Target, a TusA family sulfurtransferase from Atopobiaceae: METLDARGLSCPEPVVMMSRALEKKPDFCRMVVDAPAPRENVTRYAEHQGYQVSMSESDGEWTLDVTKA

Starting nanobody: EVQLLESGGGEVQPGGSLRLSCAASGFTDDDYYMSWYRQAPGKQREWVSTILRSGDTFYAESVKGRFTISRDNAKNTLYLQMSSLRAEDTAVYYCAKHFPPSYRNGRSRISWGQGTLVTVKP

Predicted complex (target, then binder):
């Protein structure tokens, strides 16, 4: 399982990382973000691609678990 | 070598509209994406919008619903349609072409245009 670390990255880089990761149509992908804008943009992108996103939050960071529906 | 030339800036009234253009030339066979950024006086440059090669678009919350990014691949031109303009939209707008490397450090190489000034009168 690959975990993508997008903390400290400026928009739009986190969503671009997710888009490249989903090109291979994996069953599961995880990303860590540290700001609301990447969190929302990555989630919307993944859902548009047919994935489900669940997230957990700790100390201003979010872990996004992206799974095939 | 990539060259980016913005145009379409000017003065408008609040609630007005402008369409910015960014003509791109040079080497473009790499995987890339394009964005608009803006920089208001005394502030840091901020991201406005991005369009991926796939055509997927993304917007900063402050412009969502008012700005539309698009591109014309035949003309190699990026556009930003701005509507419902507000005083806080006053800035120099920059076109950027991103060449994302590996995800190490998350940095991509960016080519910048010279900027085009948009002024929304009070």
């Amino acid at each position: 399982m690959e975990t993508l670390d997008a903390r400290g990255l400026s928009c739009p880089e986190p969503v671009v990382m997710m888009s490249r990761a989903l090109e291979k149509k994996p069953d599961f992908c995880r990303m860590v973000v540290d700001a609301p804008a990447p969190r929302e943009n990555v989630t919307r992108y993944a859902e548009h691609q047919g994935y489900q996103v669940s997230m957990s939050e700790s100390d201003g960071e979010w872990t996004l678990d992206v799974t095939k529906a | 070598e990539v060259q980016l030339l913005e145009s379409g800036g000017g003065e408008v009234q609040p609630g007005g509209s402008l369409r910015l253009s960014c003509a791109a030339s040079g080497f473009t066979d790499d995987d890339y994406y394009m964005s608009w950024y803006r920089q208001a006086p005394g502030k840091q440059r901020e991201w406005v919008s991005t369009i991926l090669r796939s055509g997927d678009t993304f917007y900063a919350e402050s412009v969502k619903g008012r700005f539309t990014i698009s591109r014309d691949n035949a003309k190699n031109t990026l556009y930003l349609q701005m509507s419902s303009l507000r005083a806080e939209d006053t800035a120099v707008y920059y076109c950027a072409k991103h060449f994302p490397p590996s995800y190490r450090n998350g940095r991509s190489r960016i080519s910048w245009g010279q900027g085009t000034l948009v002024t929304v009168k009070p």

The site combines a target loop carrying C11 and P12 with helices presenting E13, V15, V16, R20, N41 and Y45. Binder Y33, W47 and T50 gather around target P12, while binder D56 and F58 lie against target Y45. Numbering is sequential along each chain, not an antibody scheme.

All structures and binding changes here are computed, not measured. Each variant is compared with the reference, the best design so far.

## Variant 1: Y103V and N105F

The Y103V, N105F variant is predicted to be about as effective a binder as the starting design. Neither CDR3 position touches the target steadily before or after, so the new hydrophobic side chains have no evident partner.

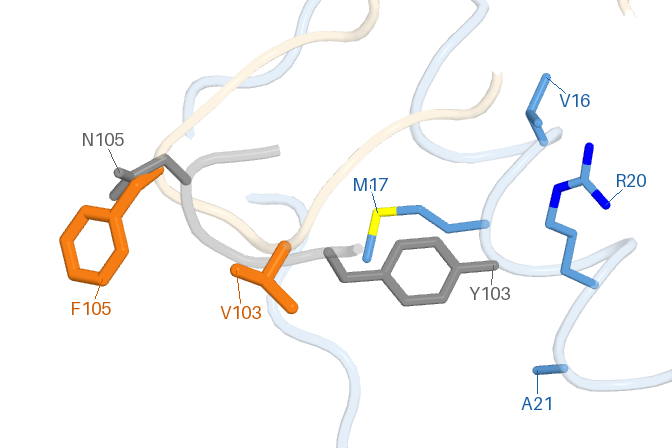
Y103V and N105F near target V16, M17, R20 and A21, with old side chains gray, new ones orange and target residues blue. These views use one predicted model apiece and draw its polar contacts as dashes; the text follows the consensus of the predictions, so the two can differ.

## Variant 2: G106L

With G106L, the modelled binder appears to bind about as tightly. Neither glycine nor leucine at this CDR3 position holds a contact. Binder L52 newly meets target Y45, without a clear benefit.

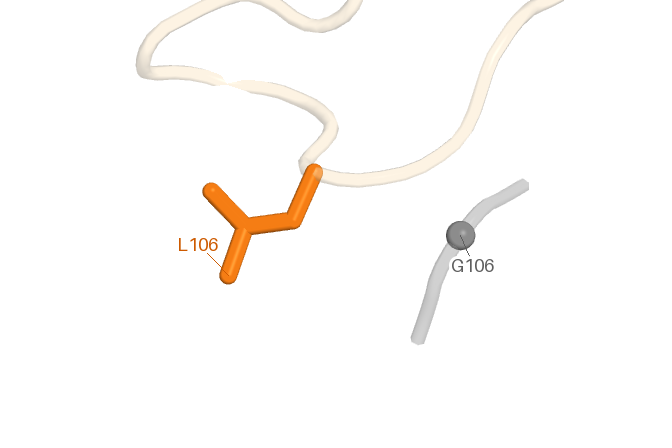
G106L, with the old binder overlaid on the new pose and no target residue nearby.

## Variant 3: R104Y

The R104Y variant is expected to engage the target about as strongly as the reference. It trades a positive charge for an aromatic ring in CDR3, but neither finds a lasting partner.

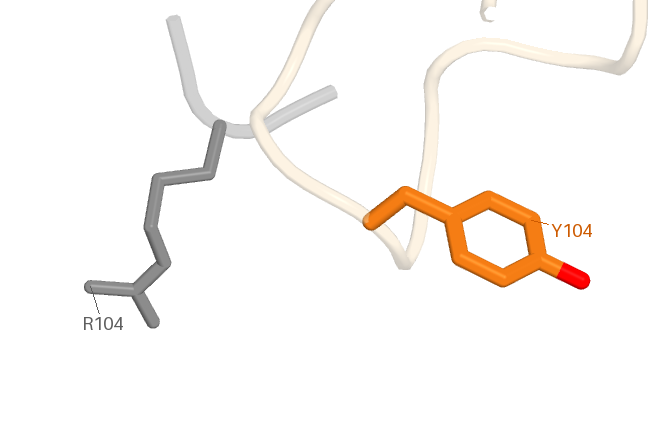
R104Y, with the old binder overlaid on the new pose and no target residue in range.

## Variant 4: D31E and T50E

What D31E and T50E do is reduce predicted binding. In the reference, D31 in CDR1 forms a salt bridge with target R20, and T50 in CDR2 rests on target P12. The variant cannot be placed reliably. A charge beside nonpolar P12 is a plausible cost, but neither mutation is tested alone.

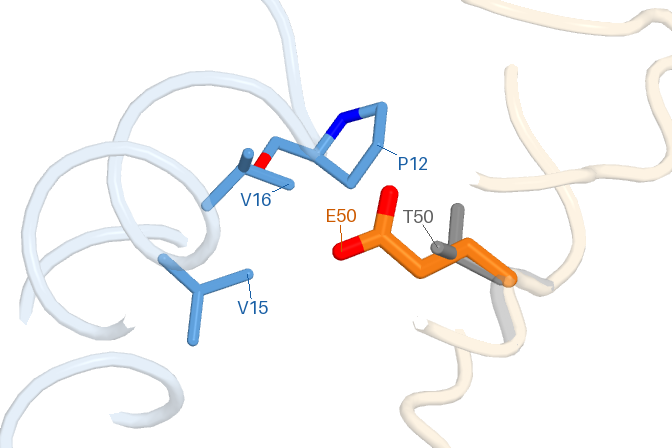
T50E overlaid on the earlier pose, near target P12, V15 and V16.

## Variant 5: R109Y

For computed binding, R109Y is inconsequential. This CDR3 position has no consistent contact with either side chain, although binder L52 again reaches target Y45. The starting design remains the reference.

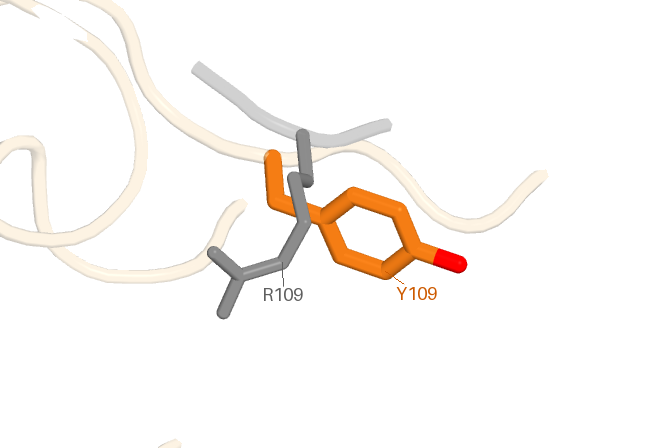
R109Y, with no target residue close enough to show.

## Variant 6: H98L and S108L

The H98L, S108L variant is predicted to be a far stronger binder and becomes the reference. In CDR3, L108 packs against target E13, replacing serine's hydrogen bond. L98 grazes target P12 and V16, where histidine had no stable contact.

Elsewhere, binder Y33 leaves target P12 and hydrogen-bonds to E23. Binder L52 meets target Y45, binder D56 hydrogen-bonds to target H48, and binder K64 no longer sits near the like-charged target R44. The leucines may seat the whole interface better, though their separate contributions are unknown.

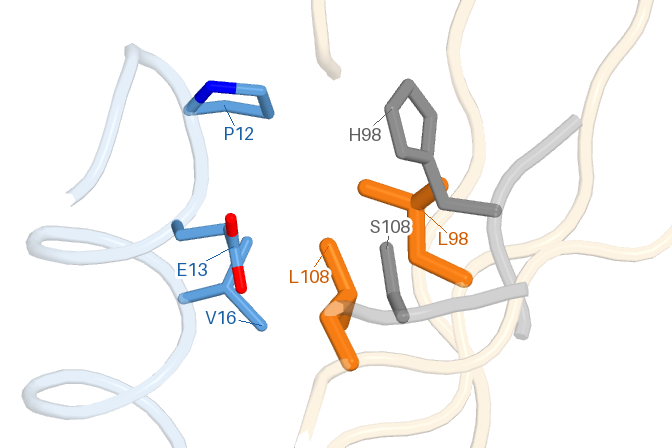
H98L and S108L with target P12, E13 and V16.

## Variant 7: D56N

With D56N, the binder is expected to bind far less tightly. D56 in CDR2 lies against target Y45 and H48 and hydrogen-bonds to H48 and Q49. Asparagine removes the charge and turns one acceptor into a donor, which might upset those bonds, but its complex is too uncertain to show a cause.

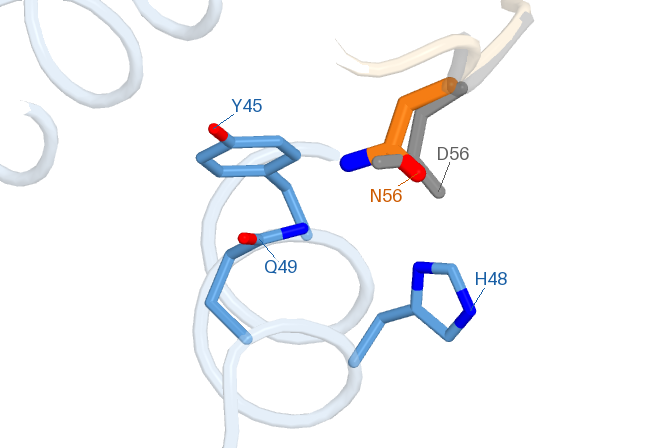
D56N overlaid on the earlier pose, beside target Y45, H48 and Q49.

## Variant 8: R107Y

The R107Y variant engages the target about as strongly as the reference in the prediction. R107 in CDR3 loses its salt bridge to target E13, and tyrosine supplies no replacement. The bridge apparently adds little, as often happens when water competes for the charges. R107 stays.

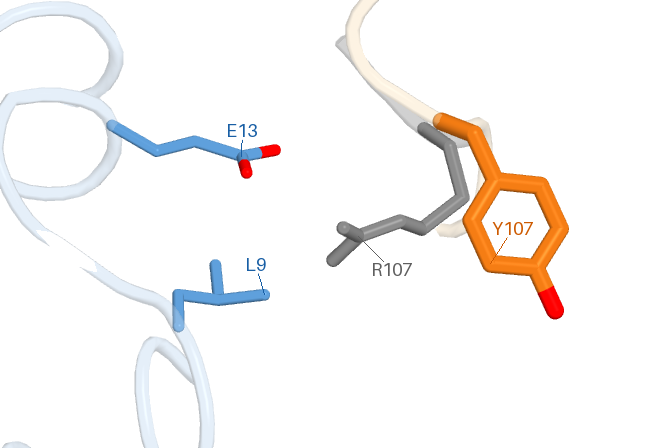
R107Y near target L9 and E13.

## Variant 9: Y33P

What Y33P does is boost predicted binding, so it is carried forward. The CDR1 tyrosine touches target V16 and S19 and hydrogen-bonds to E23 and the R20 backbone. Proline keeps only V16, so contacts do not explain the gain. Its smaller, rigid ring may favor a useful backbone shape.

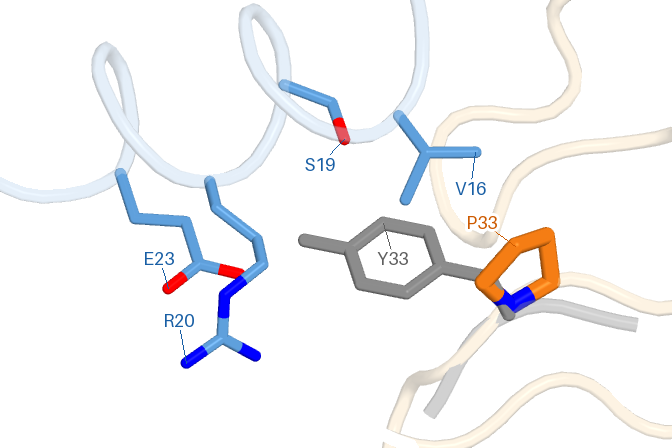
Y33P with target V16, S19, R20 and E23.

## Variant 10: F58L

For modelled binding, F58L is very harmful. F58 in CDR2 spans target V15, N41, R44 and Y45, whereas leucine reaches only V15. Binder K64 also returns near the like-charged target R44. This patch seems to need the breadth of an aromatic ring.

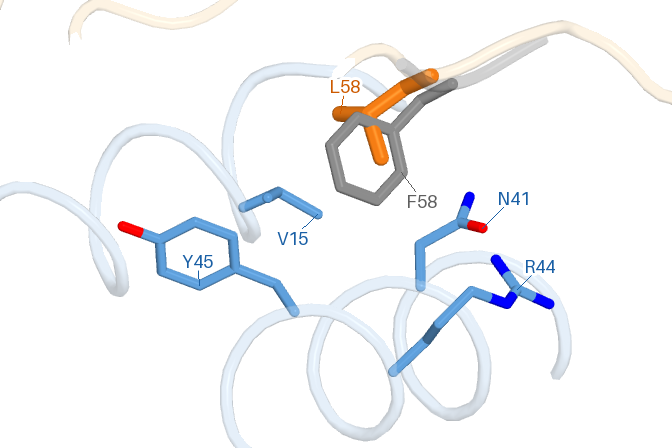
F58L with target V15, N41, R44 and Y45.

## Variant 11: D56H

The D56H variant is predicted to be a weaker binder. Histidine still rests against target Y45 and H48 but loses the hydrogen bonds to H48 and Q49, suggesting that packing alone is not enough here.

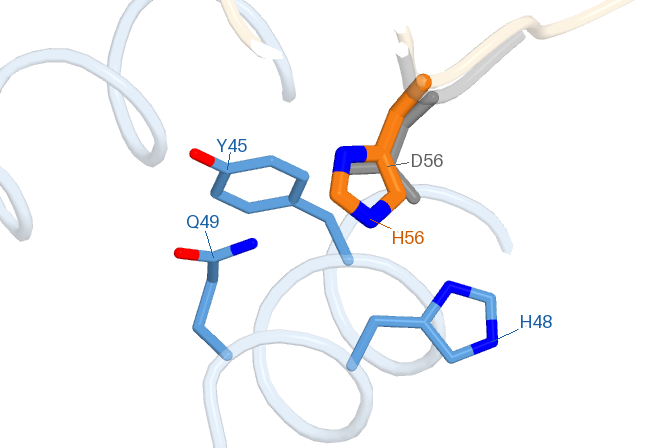
D56H beside target Y45, H48 and Q49.

## Variant 12: L98N

With L98N, the modelled binder appears to bind less tightly. Leucine's light touch on target P12 and V16 disappears. A polar amide probably suits these nonpolar neighbors poorly, even where direct contact is marginal.

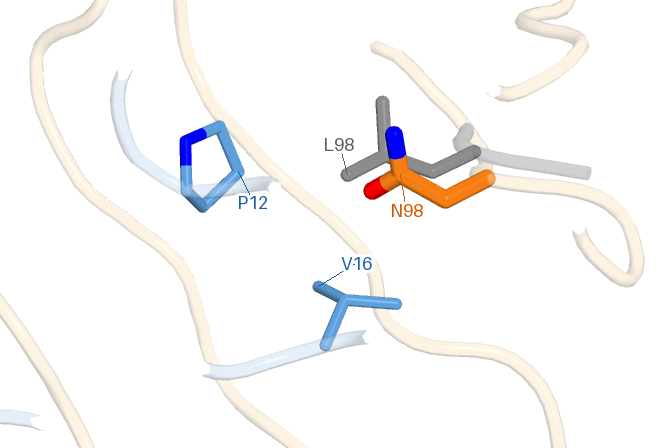
L98N near target P12 and V16.

## Variant 13: L108K

The L108K variant is expected to engage the target less strongly than the reference. Lysine could in principle pair with target E13, yet it forms no lasting contact, and leucine's packing is lost. Glutamate also has nonpolar carbons, which may be the more useful surface here.

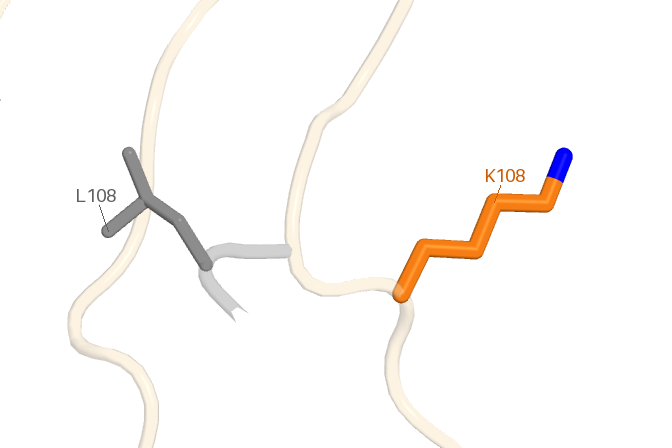
L108K, with the old binder overlaid on the new pose and no target residue nearby.

## Variant 14: S35D

What S35D does is sharply reduce computed binding. S35 in CDR1 just brushes target P12, and the variant has no dependable placement. Burying a carboxylate beside proline would be costly, a possible parallel with T50E.

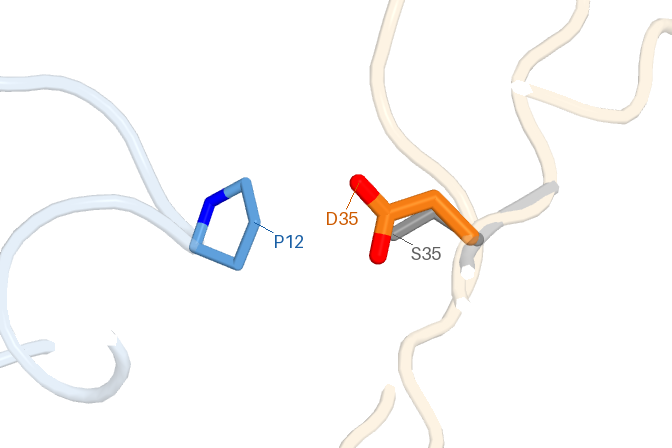
S35D overlaid on the earlier pose, next to target P12.

## Variant 15: D31K and D56Q

For predicted binding, D31K and D56Q together make little difference, and neither is kept. Binder position 31 now lacks a steady contact with either charge. Q56 retains the packing on target Y45 and H48 and the hydrogen bond to H48, losing the one to Q49. Unless the mutations offset each other, the H48 bond seems to matter more than negative charge. Why asparagine cannot do the same is unexplained.

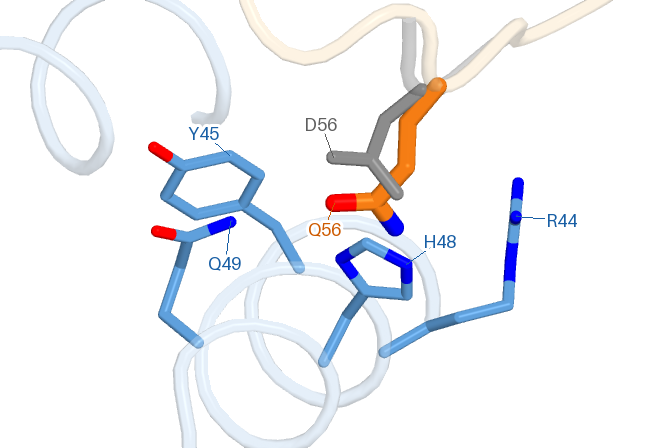
D56Q with target R44, Y45, H48 and Q49.

## Variant 16: P100L

The P100L variant is predicted to be a stronger binder and becomes the reference. Proline in CDR3 leans on target R20. Leucine instead covers target V16 and M17, while its backbone hydrogen-bonds to R20. Binder Y103 also gains contacts with target L4, R20 and A21. Releasing proline's constraint may let the loop settle along the helix.

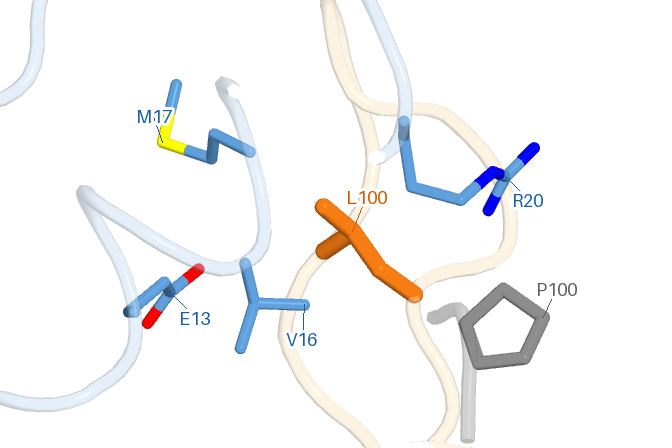
P100L with target E13, V16, M17 and R20.

## Variant 17: F58L alongside L100

With F58L, the updated binder is expected to bind far less tightly. Leucine again keeps target V15 and loses N41, R44 and Y45. The added CDR3 contacts apparently cannot compensate for the missing ring.

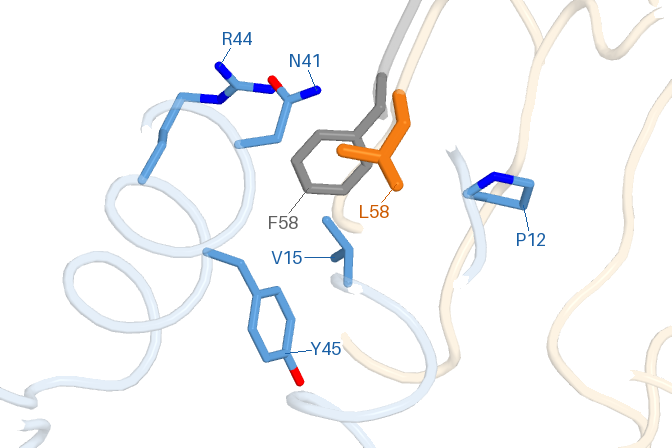
F58L with target P12, V15, N41, R44 and Y45.

## Variant 18: D56Y and Y103Q

The D56Y, Y103Q variant is modelled to engage the target less strongly than the reference. Y56 packs against target Y45 and H48 without the H48 hydrogen bond. Q103 gives up tyrosine's contacts with target L4, M17, R20 and A21. Binder F58 trades target Y45 for P12, and binder L100 and R104 stop packing against target M17 and E2, respectively. Either mutation could be responsible.

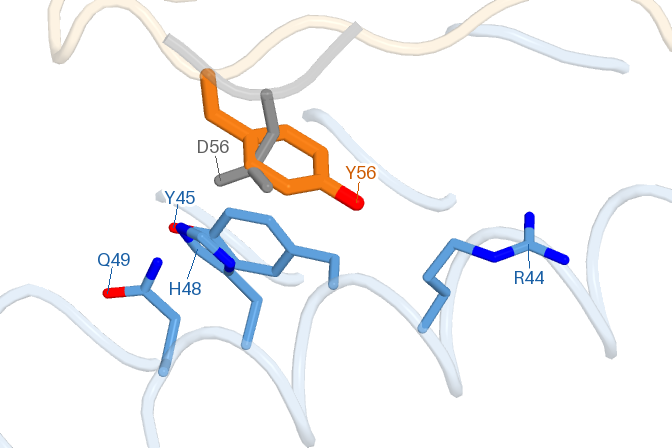
D56Y beside target R44, Y45, H48 and Q49.

## The resulting design

The best design carries Y33P, H98L, P100L and S108L, and is predicted to bind far better than the start, with a confidently modelled interface.

Its sequence: EVQLLESGGGEVQPGGSLRLSCAASGFTDDDYPMSWYRQAPGKQREWVSTILRSGDTFYAESVKGRFTISRDNAKNTLYLQMSSLRAEDTAVYYCAKLFLPSYRNGRLRISWGQGTLVTVKP

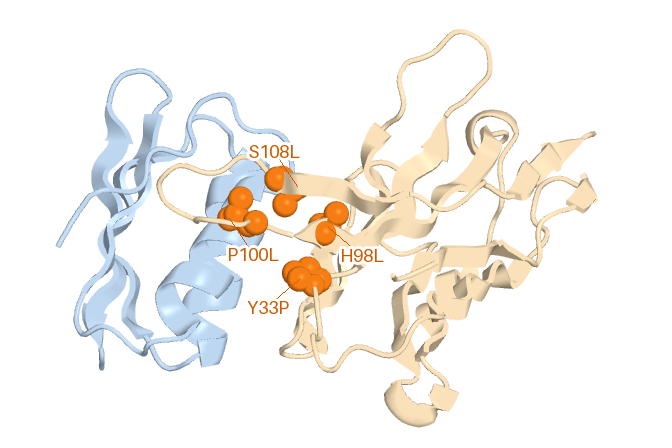
The final complex, with the target pale blue, the binder pale orange and mutated side chains as orange spheres.

The predictions favor an aromatic binder F58 across target V15, N41, R44 and Y45. Nearby, they favor a residue at binder position 56 that both packs and hydrogen-bonds to target H48: aspartate, or possibly glutamine.

Around target P12 and V16, they favor uncharged binder residues, namely P33, S35, W47, T50 and L98. CDR3 extends this largely nonpolar surface, with L100 on target V16 and M17, L108 on target E13, and Y103 on target L4, M17, R20 and A21. Binder R104 adds a salt bridge to target E2, of untested value.

The predictions argue against acidic side chains near target P12, and against leucine at binder position 58, asparagine or histidine at 56, asparagine at 98 and lysine at 108. Added hydrophobic side chains improve predicted binding only where they reach the target.